Researcher: A tyrosine on a loop between two helices marks the site on this target, a TetR-family transcriptional regulator from Alphaproteobacteria. The binder is a 63-residue miniprotein.

The target sequence is MTEIATRAGASIGSLYQYYPTKELIAAEVHAEYLEELDQALAGLGTESLTPAAMSDALFDTLTAFLARYPAFPTLAARRDIETSRKLASRARLEESLEQSLASTRPRLPPAVMPGLAVMVLQQIKMVVALEASGREEDRHAIDHIRTMVRRYLVPD

The starting binder is SEKLAKEFKALSQFIDFVKRQAKEKGIKLTPEQIEIFIELFEEIFPDPPDPELVRRIMKAALA

Predicted complex (target, then binder):
């Protein structure tokens, strides 16, 4: 009886050492999915895309990611994930976006580049939030966001 | 339905995550630990069409 209780307690203790709360588990799942998105966004920077192709590839990548990970919008909406973890994930995505946006050929105008990665990241975050709602009107809003960013990156 | 398909895809991915973490850390999951993961999935994916089915699937898969 003591050995059985000890083995059960040791197993629980080991798992609790890594995931003492549901919030930490949720944060780890969220971080794992974000790493895949970050890697996919960073990969666009190696392809010598035009600005139009880059805009399309950014949103196609995001659409594919959300289709692959249907739980991600709900995870991203949780308030109990530690703020410092979310800030670190944002900084990595922003850096990847900056590098990919800087890689287009022809290059984007220098006047457009300051704050551009921050702006695009905010649109990605809005798309994720709108996807979490599941409303028909929010799907239309996502289409408008895509069009707006594309027009901004590809002047008439 | 499309919502049901998305729910089962998310469930499968969550189960795979839990199994991978337990294997990497050399942990055998107890019934109590399985219940904690069920509760977390229910928070991530609220109002499933058949919550008892979700619980049965997770208990069987993680046992």
């Amino acid at each position: 009886m003591t050995e059985i209780a000890t083995r059960a307690g040791a197993s629980i203790g080991s798992l609790y050492q890594y995931y003492p709360t549901k919030e930490l588990i949720a944060a780890e799942v969220h971080a794992e999915y974000l790493e895949e998105l970050d890697q996919a966004l960073a990969g666009l920077g190696t392809e010598s895309l035009t600005p139009a192709a880059m805009s399309d590839a950014l949103f196609d990548t995001l659409t594919a990611f959300l289709a692959r990970y249907p739980a991600f919008p709900t995870l991203a909406a949780r308030r109990d994930i530690e703020t410092s973890r979310k800030l670190a994930s944002r900084a990595r995505l922003e850096e990847s976006l900056e590098q990919s946006l800087a890689s287009t050929r022809p290059r984007l105008p220098p006047a457009v580049m300051p704050g551009l990665a921050v702006m695009v990241l905010q649109q990605i975050k809005m798309v994720v939030a709108l996807e979490a709602s599941g409303r028909e009107e929010d799907r239309h809003a996502i289409d408008h966001i895509r069009t707006m960013v594309r027009r901004y990156l590809v002047p008439d | 339905s499309e919502k049901l398909a998305k729910e089962f895809k998310a469930l499968s991915q969550f189960i795979d995550f839990v199994k991978r973490q337990a294997k990497e850390k050399g942990i055998k999951l107890t019934p109590e630990q399985i219940e904690i993961f069920i509760e977390l999935f229910e928070e991530i994916f609220p109002d499933p069409p058949d919550p008892e089915l979700v619980r049965r699937i997770m208990k069987a898969a993680l046992a």

How do they meet?

Modeller: All structures and binding effects here are model predictions, with no assay behind them. The binder's first helix runs past the target's Glu28, Val29 and Glu32 and the stretch from Ala67 to Pro70. Its second helix covers Lys22, Ile25 and Ala26 and reaches Thr74, Leu75 and Arg78. The loop tyrosine, Tyr19, forms a hydrogen bond with the binder's Gln21.

Researcher: What happens in the first trial, K6R+K9E+E39P+L40V?

Modeller: It ranks lower than the start, which remains the current lead. In the binder's first helix, Lys6 and Lys9 originally lie against the target's Pro70, and Lys9 also hydrogen-bonds to the backbone of Ala67. In the second, Glu39 pairs with the target's Lys22, while Leu40 covers Lys22, Ile25 and Ala26. The variant has no reliable placement. Proline removes a charge and may distort the helix, but no substitution can be blamed individually.

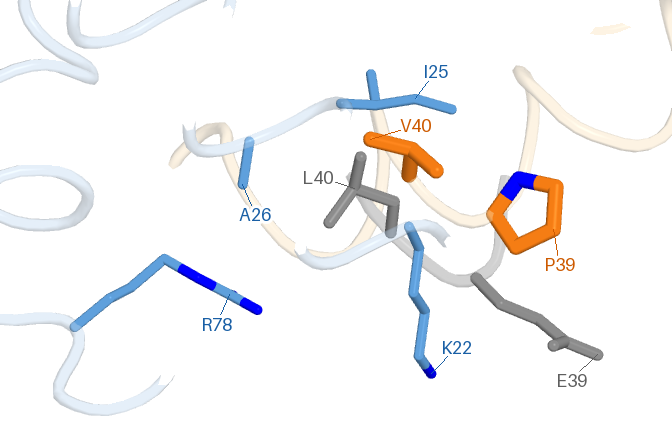
L40V and E39P near the target's Lys22, Ile25, Ala26 and Arg78, with old side chains gray, new ones orange and target residues blue. Here and below, any dashes link polar atoms that lie close in one sampled model; the description keeps to bonds found in a majority of the models.

Researcher: And Q33R by itself?

Modeller: That is a predicted loss. Gln33, in the binder's second helix, only grazes the target's Leu15, and with arginine there the model cannot settle on a binding position. So faint a contact does not explain the result.

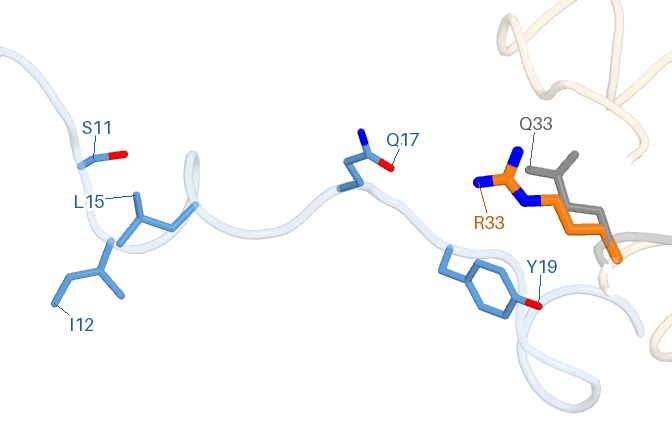
Q33R near the target's Leu15, Gln17 and Tyr19.

Researcher: What about Q33R+I36T?

Modeller: The pair also ranks worse than the start. The binder's Ile36, a turn further along that helix, just brushes the target's Lys22. Threonine is smaller and more polar, but the complex is again uncertain, and Q33R is disfavored here even without it.

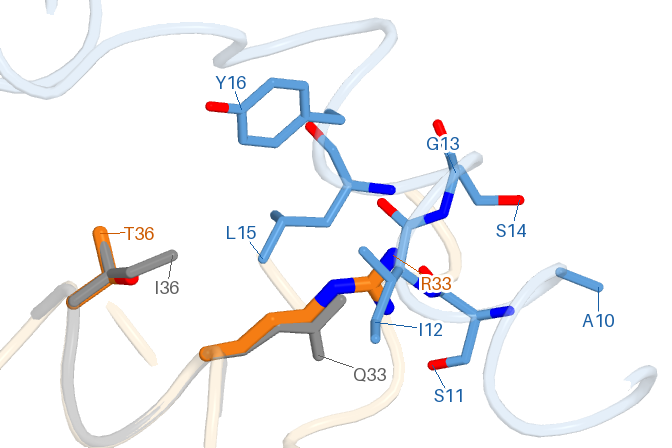
Q33R and I36T, with the variant laid onto the earlier design's pose, near the target's Ser14, Leu15 and Tyr16.

Researcher: How does K9L+F37N+E43D+I44M fare?

Modeller: It is a large predicted gain and becomes the current lead. The binder shifts on the target. Its Leu9 keeps the contact with Pro70 but gives up lysine's hydrogen bond. In the second helix, Phe37 lay against the target's Leu15 and Ile25, whereas Asn37 hydrogen-bonds to Tyr19, which the binder's loop residue Leu29 now touches too. Asp43 preserves glutamate's salt bridges to the target's Lys22 and Arg78. Met44, like isoleucine, meets Ala71 and Leu75 and bonds through its backbone to Thr74.

Tyrosine offers both a ring to cover and a hydroxyl to bond with, so the new arrangement around Tyr19 plausibly helps. The credit, though, belongs to the substitutions as a set.

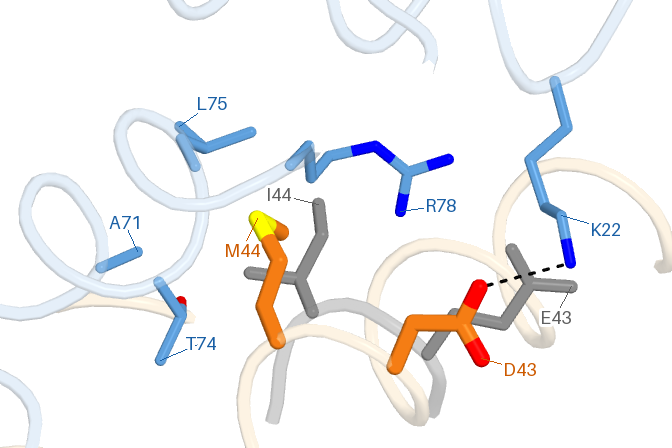
I44M and E43D beside the target's Lys22, Ala71, Thr74, Leu75 and Arg78.

Researcher: With those carried forward, what does Q13F do?

Modeller: It is strongly disfavored by the calculation. Gln13, in the binder's first helix, hydrogen-bonds to the backbone of the target's Arg68 and rests against Tyr69. Phenylalanine reaches Glu32, Tyr33 and Tyr69, but its ring cannot make that bond. The added surface apparently fails to repay the loss.

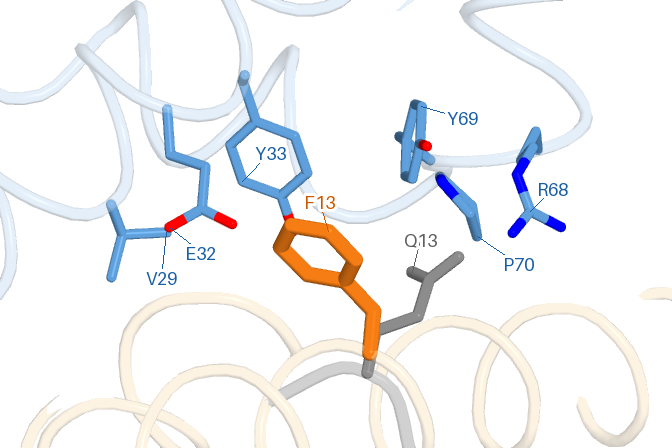
Q13F among the target's Glu32, Tyr33, Arg68 and Tyr69.

Researcher: And Q13E+F14Y?

Modeller: That ranks far lower than the current lead, and no dependable complex emerges. Glutamate has glutamine's shape but lacks the amide hydrogens that could bond to the target's Arg68 carbonyl. The binder's neighboring Phe14 sits against the target's Val29, where a tyrosine hydroxyl might lack a partner. Either substitution could be responsible.

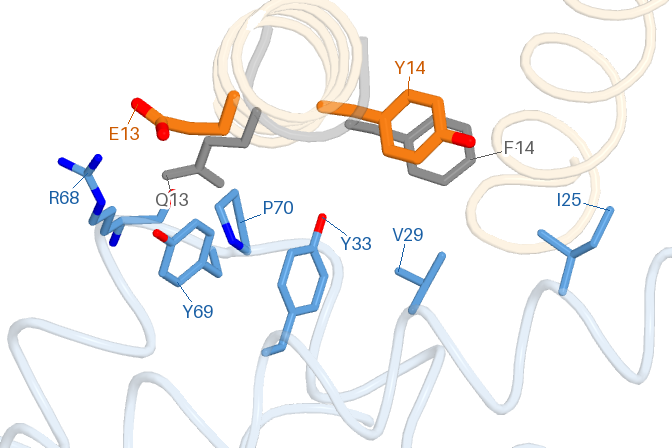
Q13E and F14Y near the target's Ile25, Val29, Arg68 and Tyr69.

Researcher: What comes of I27R?

Modeller: It is predicted to bind much worse. Ile27, in the loop between the binder's first two helices, leans on the target's Tyr19. Arginine turns to Tyr18 instead, touching it and forming a hydrogen bond, and the binder's Gln33 bonds to the Tyr18 backbone. Meanwhile Leu29 and Asn37 both lose hold of Tyr19. The new bonds seem a poor exchange for that cluster.

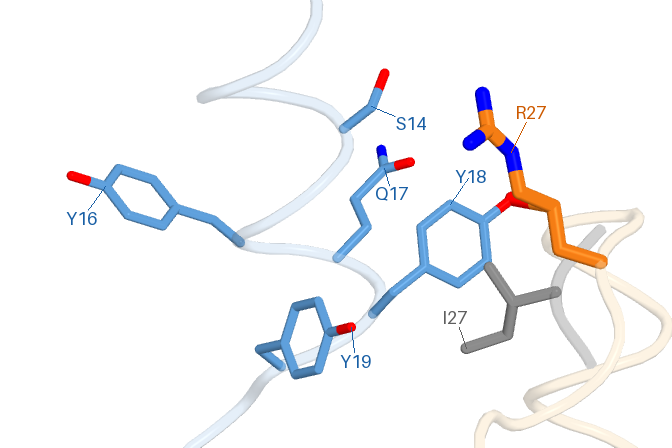
I27R beside the target's Gln17, Tyr18 and Tyr19.

Researcher: How about Q13L+F45A?

Modeller: The calculation gives a large loss. Leucine cannot reproduce the bond from the binder's Gln13 to the target's Arg68 backbone. Alanine removes the ring of Phe45, which lies just past the binder's second helix, against the target's Pro70 and Ala71. Both may weaken the same patch, but the variant's position is too uncertain to trace the effects.

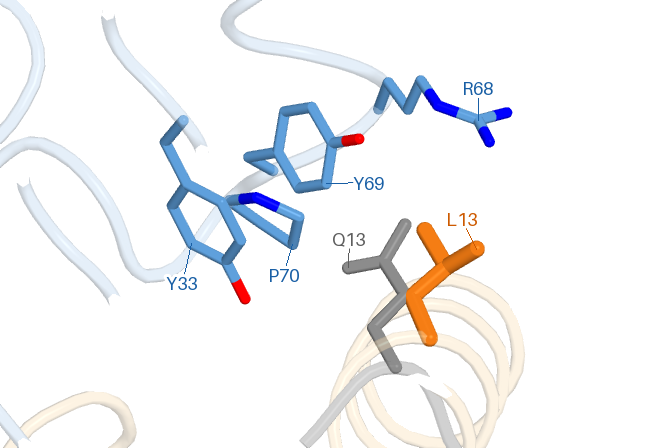
Q13L near the target's Tyr33, Arg68, Tyr69 and Pro70.

Researcher: What does I36L give?

Modeller: It ranks far worse. In the current lead, the binder's Ile36 fits against the target's Tyr19 and Lys22. Leucine loses Tyr19 and only skims Lys22. The two side chains are equal in size and similarly hydrophobic, so isoleucine's branching close to the backbone probably provides the fit.

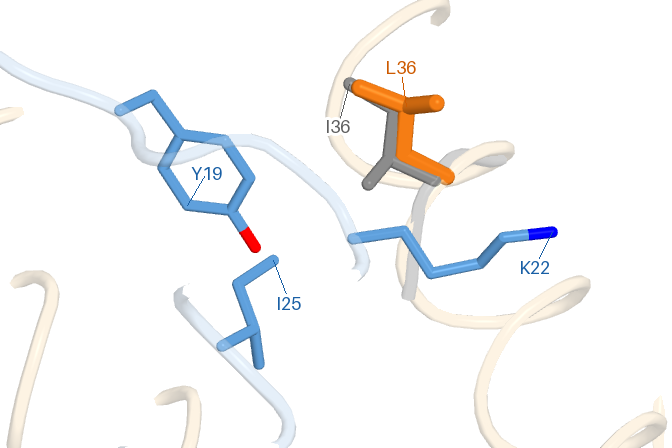
I36L beside the target's Tyr19, Lys22 and Ile25.

Researcher: And M44L?

Modeller: It ranks about level, so the current lead keeps methionine. At the end of the binder's second helix, leucine retains the backbone hydrogen bond to the target's Thr74 and the contact with Leu75, trading Ala71 for a closer fit against Thr74. A backbone bond needs no particular side chain, which may explain the tolerance.

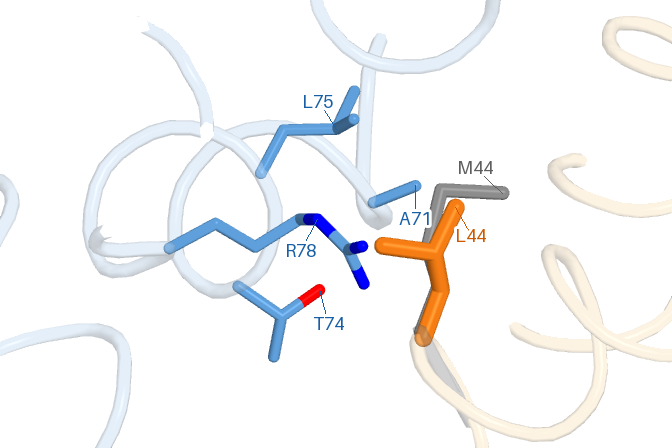
M44L against the target's Ala71, Thr74, Leu75 and Arg78.

Researcher: What is the outcome for F8Y+Q33R?

Modeller: The pair is favored by the calculation and becomes the current lead. Position 8, in the binder's first helix, has no lasting target contact as either residue. Arg33 lies against the target's Tyr19, as Gln33 does in the shifted pose. Arginine can stack well on aromatic rings, but the contacts show no clear cause, and Tyr8 may contribute. Q33R is disfavored in the starting design, so its effect may depend on its surroundings.

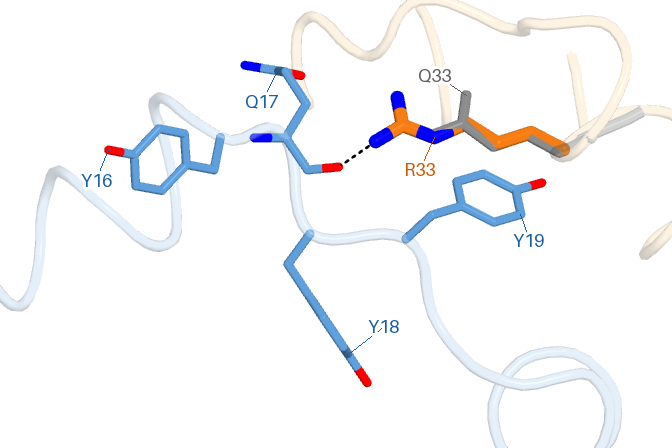
Q33R near the target's Tyr16, Gln17, Tyr18 and Tyr19.

Researcher: On that design, how does A10S+Q13L+I27V+F45I do?

Modeller: It ranks much lower. The binder's Ser10, like alanine, hardly reaches the target's Pro70 and Ala71. Leu13 touches Arg68 and Tyr69 without the hydrogen bond, and Val27 leaves Tyr19 for Gln17. Ile45 keeps phenylalanine's contact with Ala71, which the binder's Met44 now also meets, while Leu9 loses Pro70. The changes at 13 and 27 echo earlier losses, though neither is isolated here.

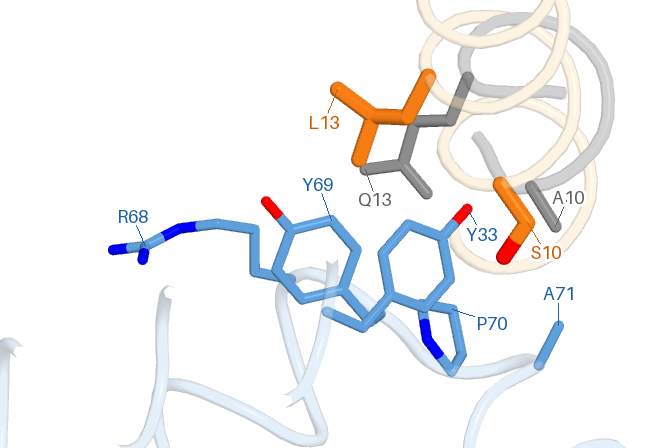
Q13L and A10S near the target's Arg68, Tyr69, Pro70 and Ala71.

Researcher: What about F17I?

Modeller: That is a large predicted loss. Phe17, in the binder's first helix, spreads across the target's Glu28, Val29 and Glu32. With isoleucine, the model finds no convincing way to seat the binder. A broad ring probably covers the valine and the glutamates' carbon stems better than a short, branched side chain can.

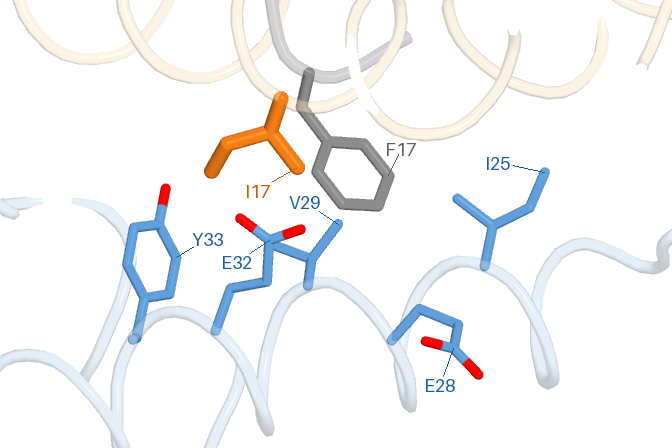
F17I facing the target's Glu28, Val29 and Glu32.

Researcher: And P48M?

Modeller: It ranks higher and becomes the current lead. Position 48 lies in the loop after the binder's second helix, and neither residue there keeps a consistent target contact. The binder's Met44 does gain contact with the target's Thr74. Removing proline's constraint might let the loop settle differently, but that is only an inference.

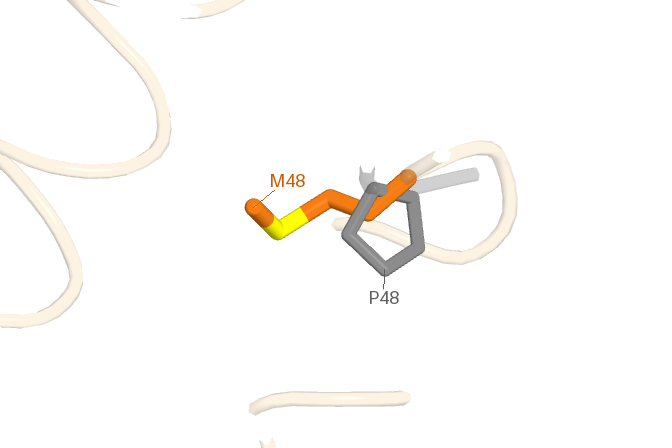
P48M, with no target residue close enough to be drawn.

Researcher: With Met48 in place, what does R20Y do?

Modeller: It is heavily disfavored by the calculation. Arg20, in the binder's first helix, forms a salt bridge with the target's Glu32. Tyrosine is uncharged, and the variant has no trustworthy docking position. Losing the charge pair is the likely reason.

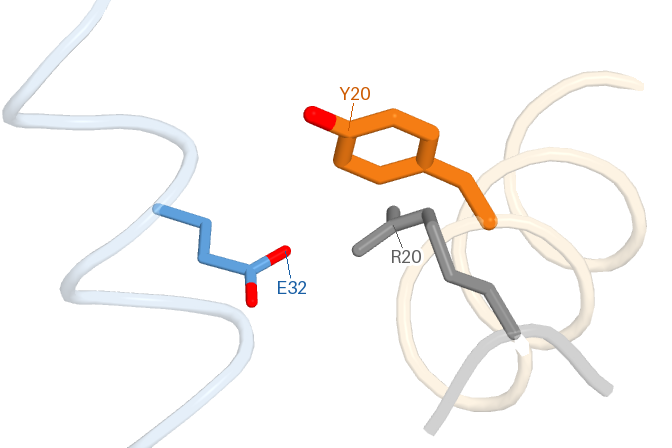
R20Y near the target's Glu32.

Researcher: How does L40Y turn out?

Modeller: It is predicted to bind far worse. The binder's Leu40 nestles against the target's Lys22, Ile25 and Ala26, and with tyrosine the complex is poorly defined. A rigid ring tipped with a hydroxyl may be too bulky and polar for that spot. The earlier variant containing the smaller valine also ranks lower, although it carries other substitutions.

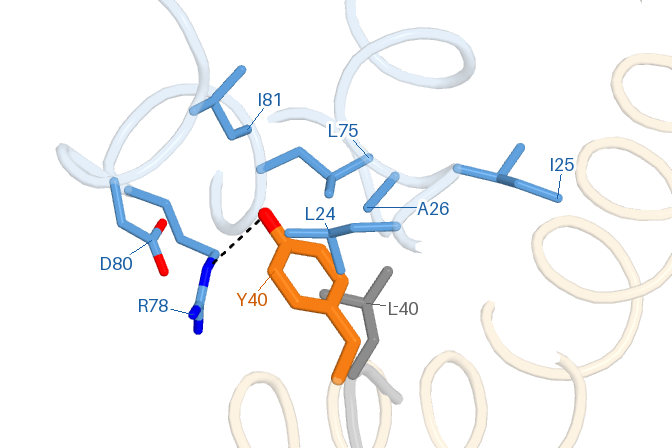
L40Y near the target's Ile25, Ala26, Leu75 and Arg78.

Researcher: Which design is best overall?

Modeller: The one carrying F8Y+K9L+Q33R+F37N+E43D+I44M+P48M. It ranks far better than the start, and its predicted interface is confident.

Its sequence is SEKLAKEYLALSQFIDFVKRQAKEKGIKLTPERIEINIELFEDMFPDMPDPELVRRIMKAALA

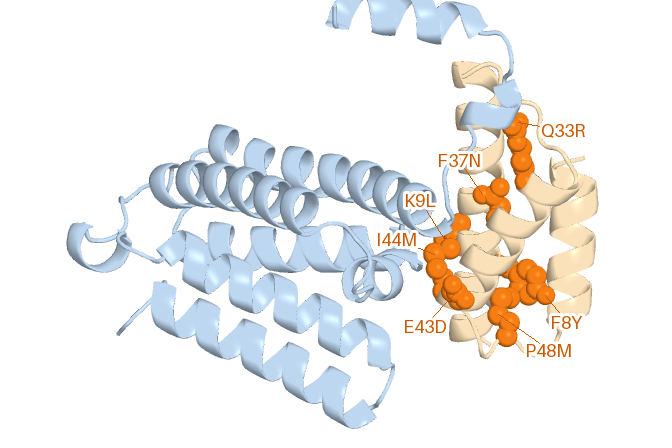
The whole final complex, with the target pale blue, the binder pale orange and the side chains that differ from the start as orange spheres.

Researcher: What does this target want from a binder?

Modeller: The predictions favor surrounding the target's Tyr19, here with the binder's Ile27, Leu29, Arg33 and Ile36 and a hydrogen bond from Asn37. Along the binder's first helix, they favor glutamine at 13 for the target's Arg68 backbone, a broad ring at 17 over Val29 and a positive charge at 20 opposite Glu32. Along the second, they favor leucine at 40 against the target's Ile25 and Ala26, and methionine or leucine at 44 by Thr74 and Leu75. The best design also keeps an acid at 43 for the target's Lys22 and Arg78, and hydrophobic side chains at 9, 14 and 45, though none is tested alone.

The calculations argue against replacing the bonding side chains at 13 and 20 with aromatic rings, shrinking 17, enlarging 40 or pulling the binder's loop away from Tyr19. At 36, even exchanging isoleucine for leucine is predicted to cost a great deal.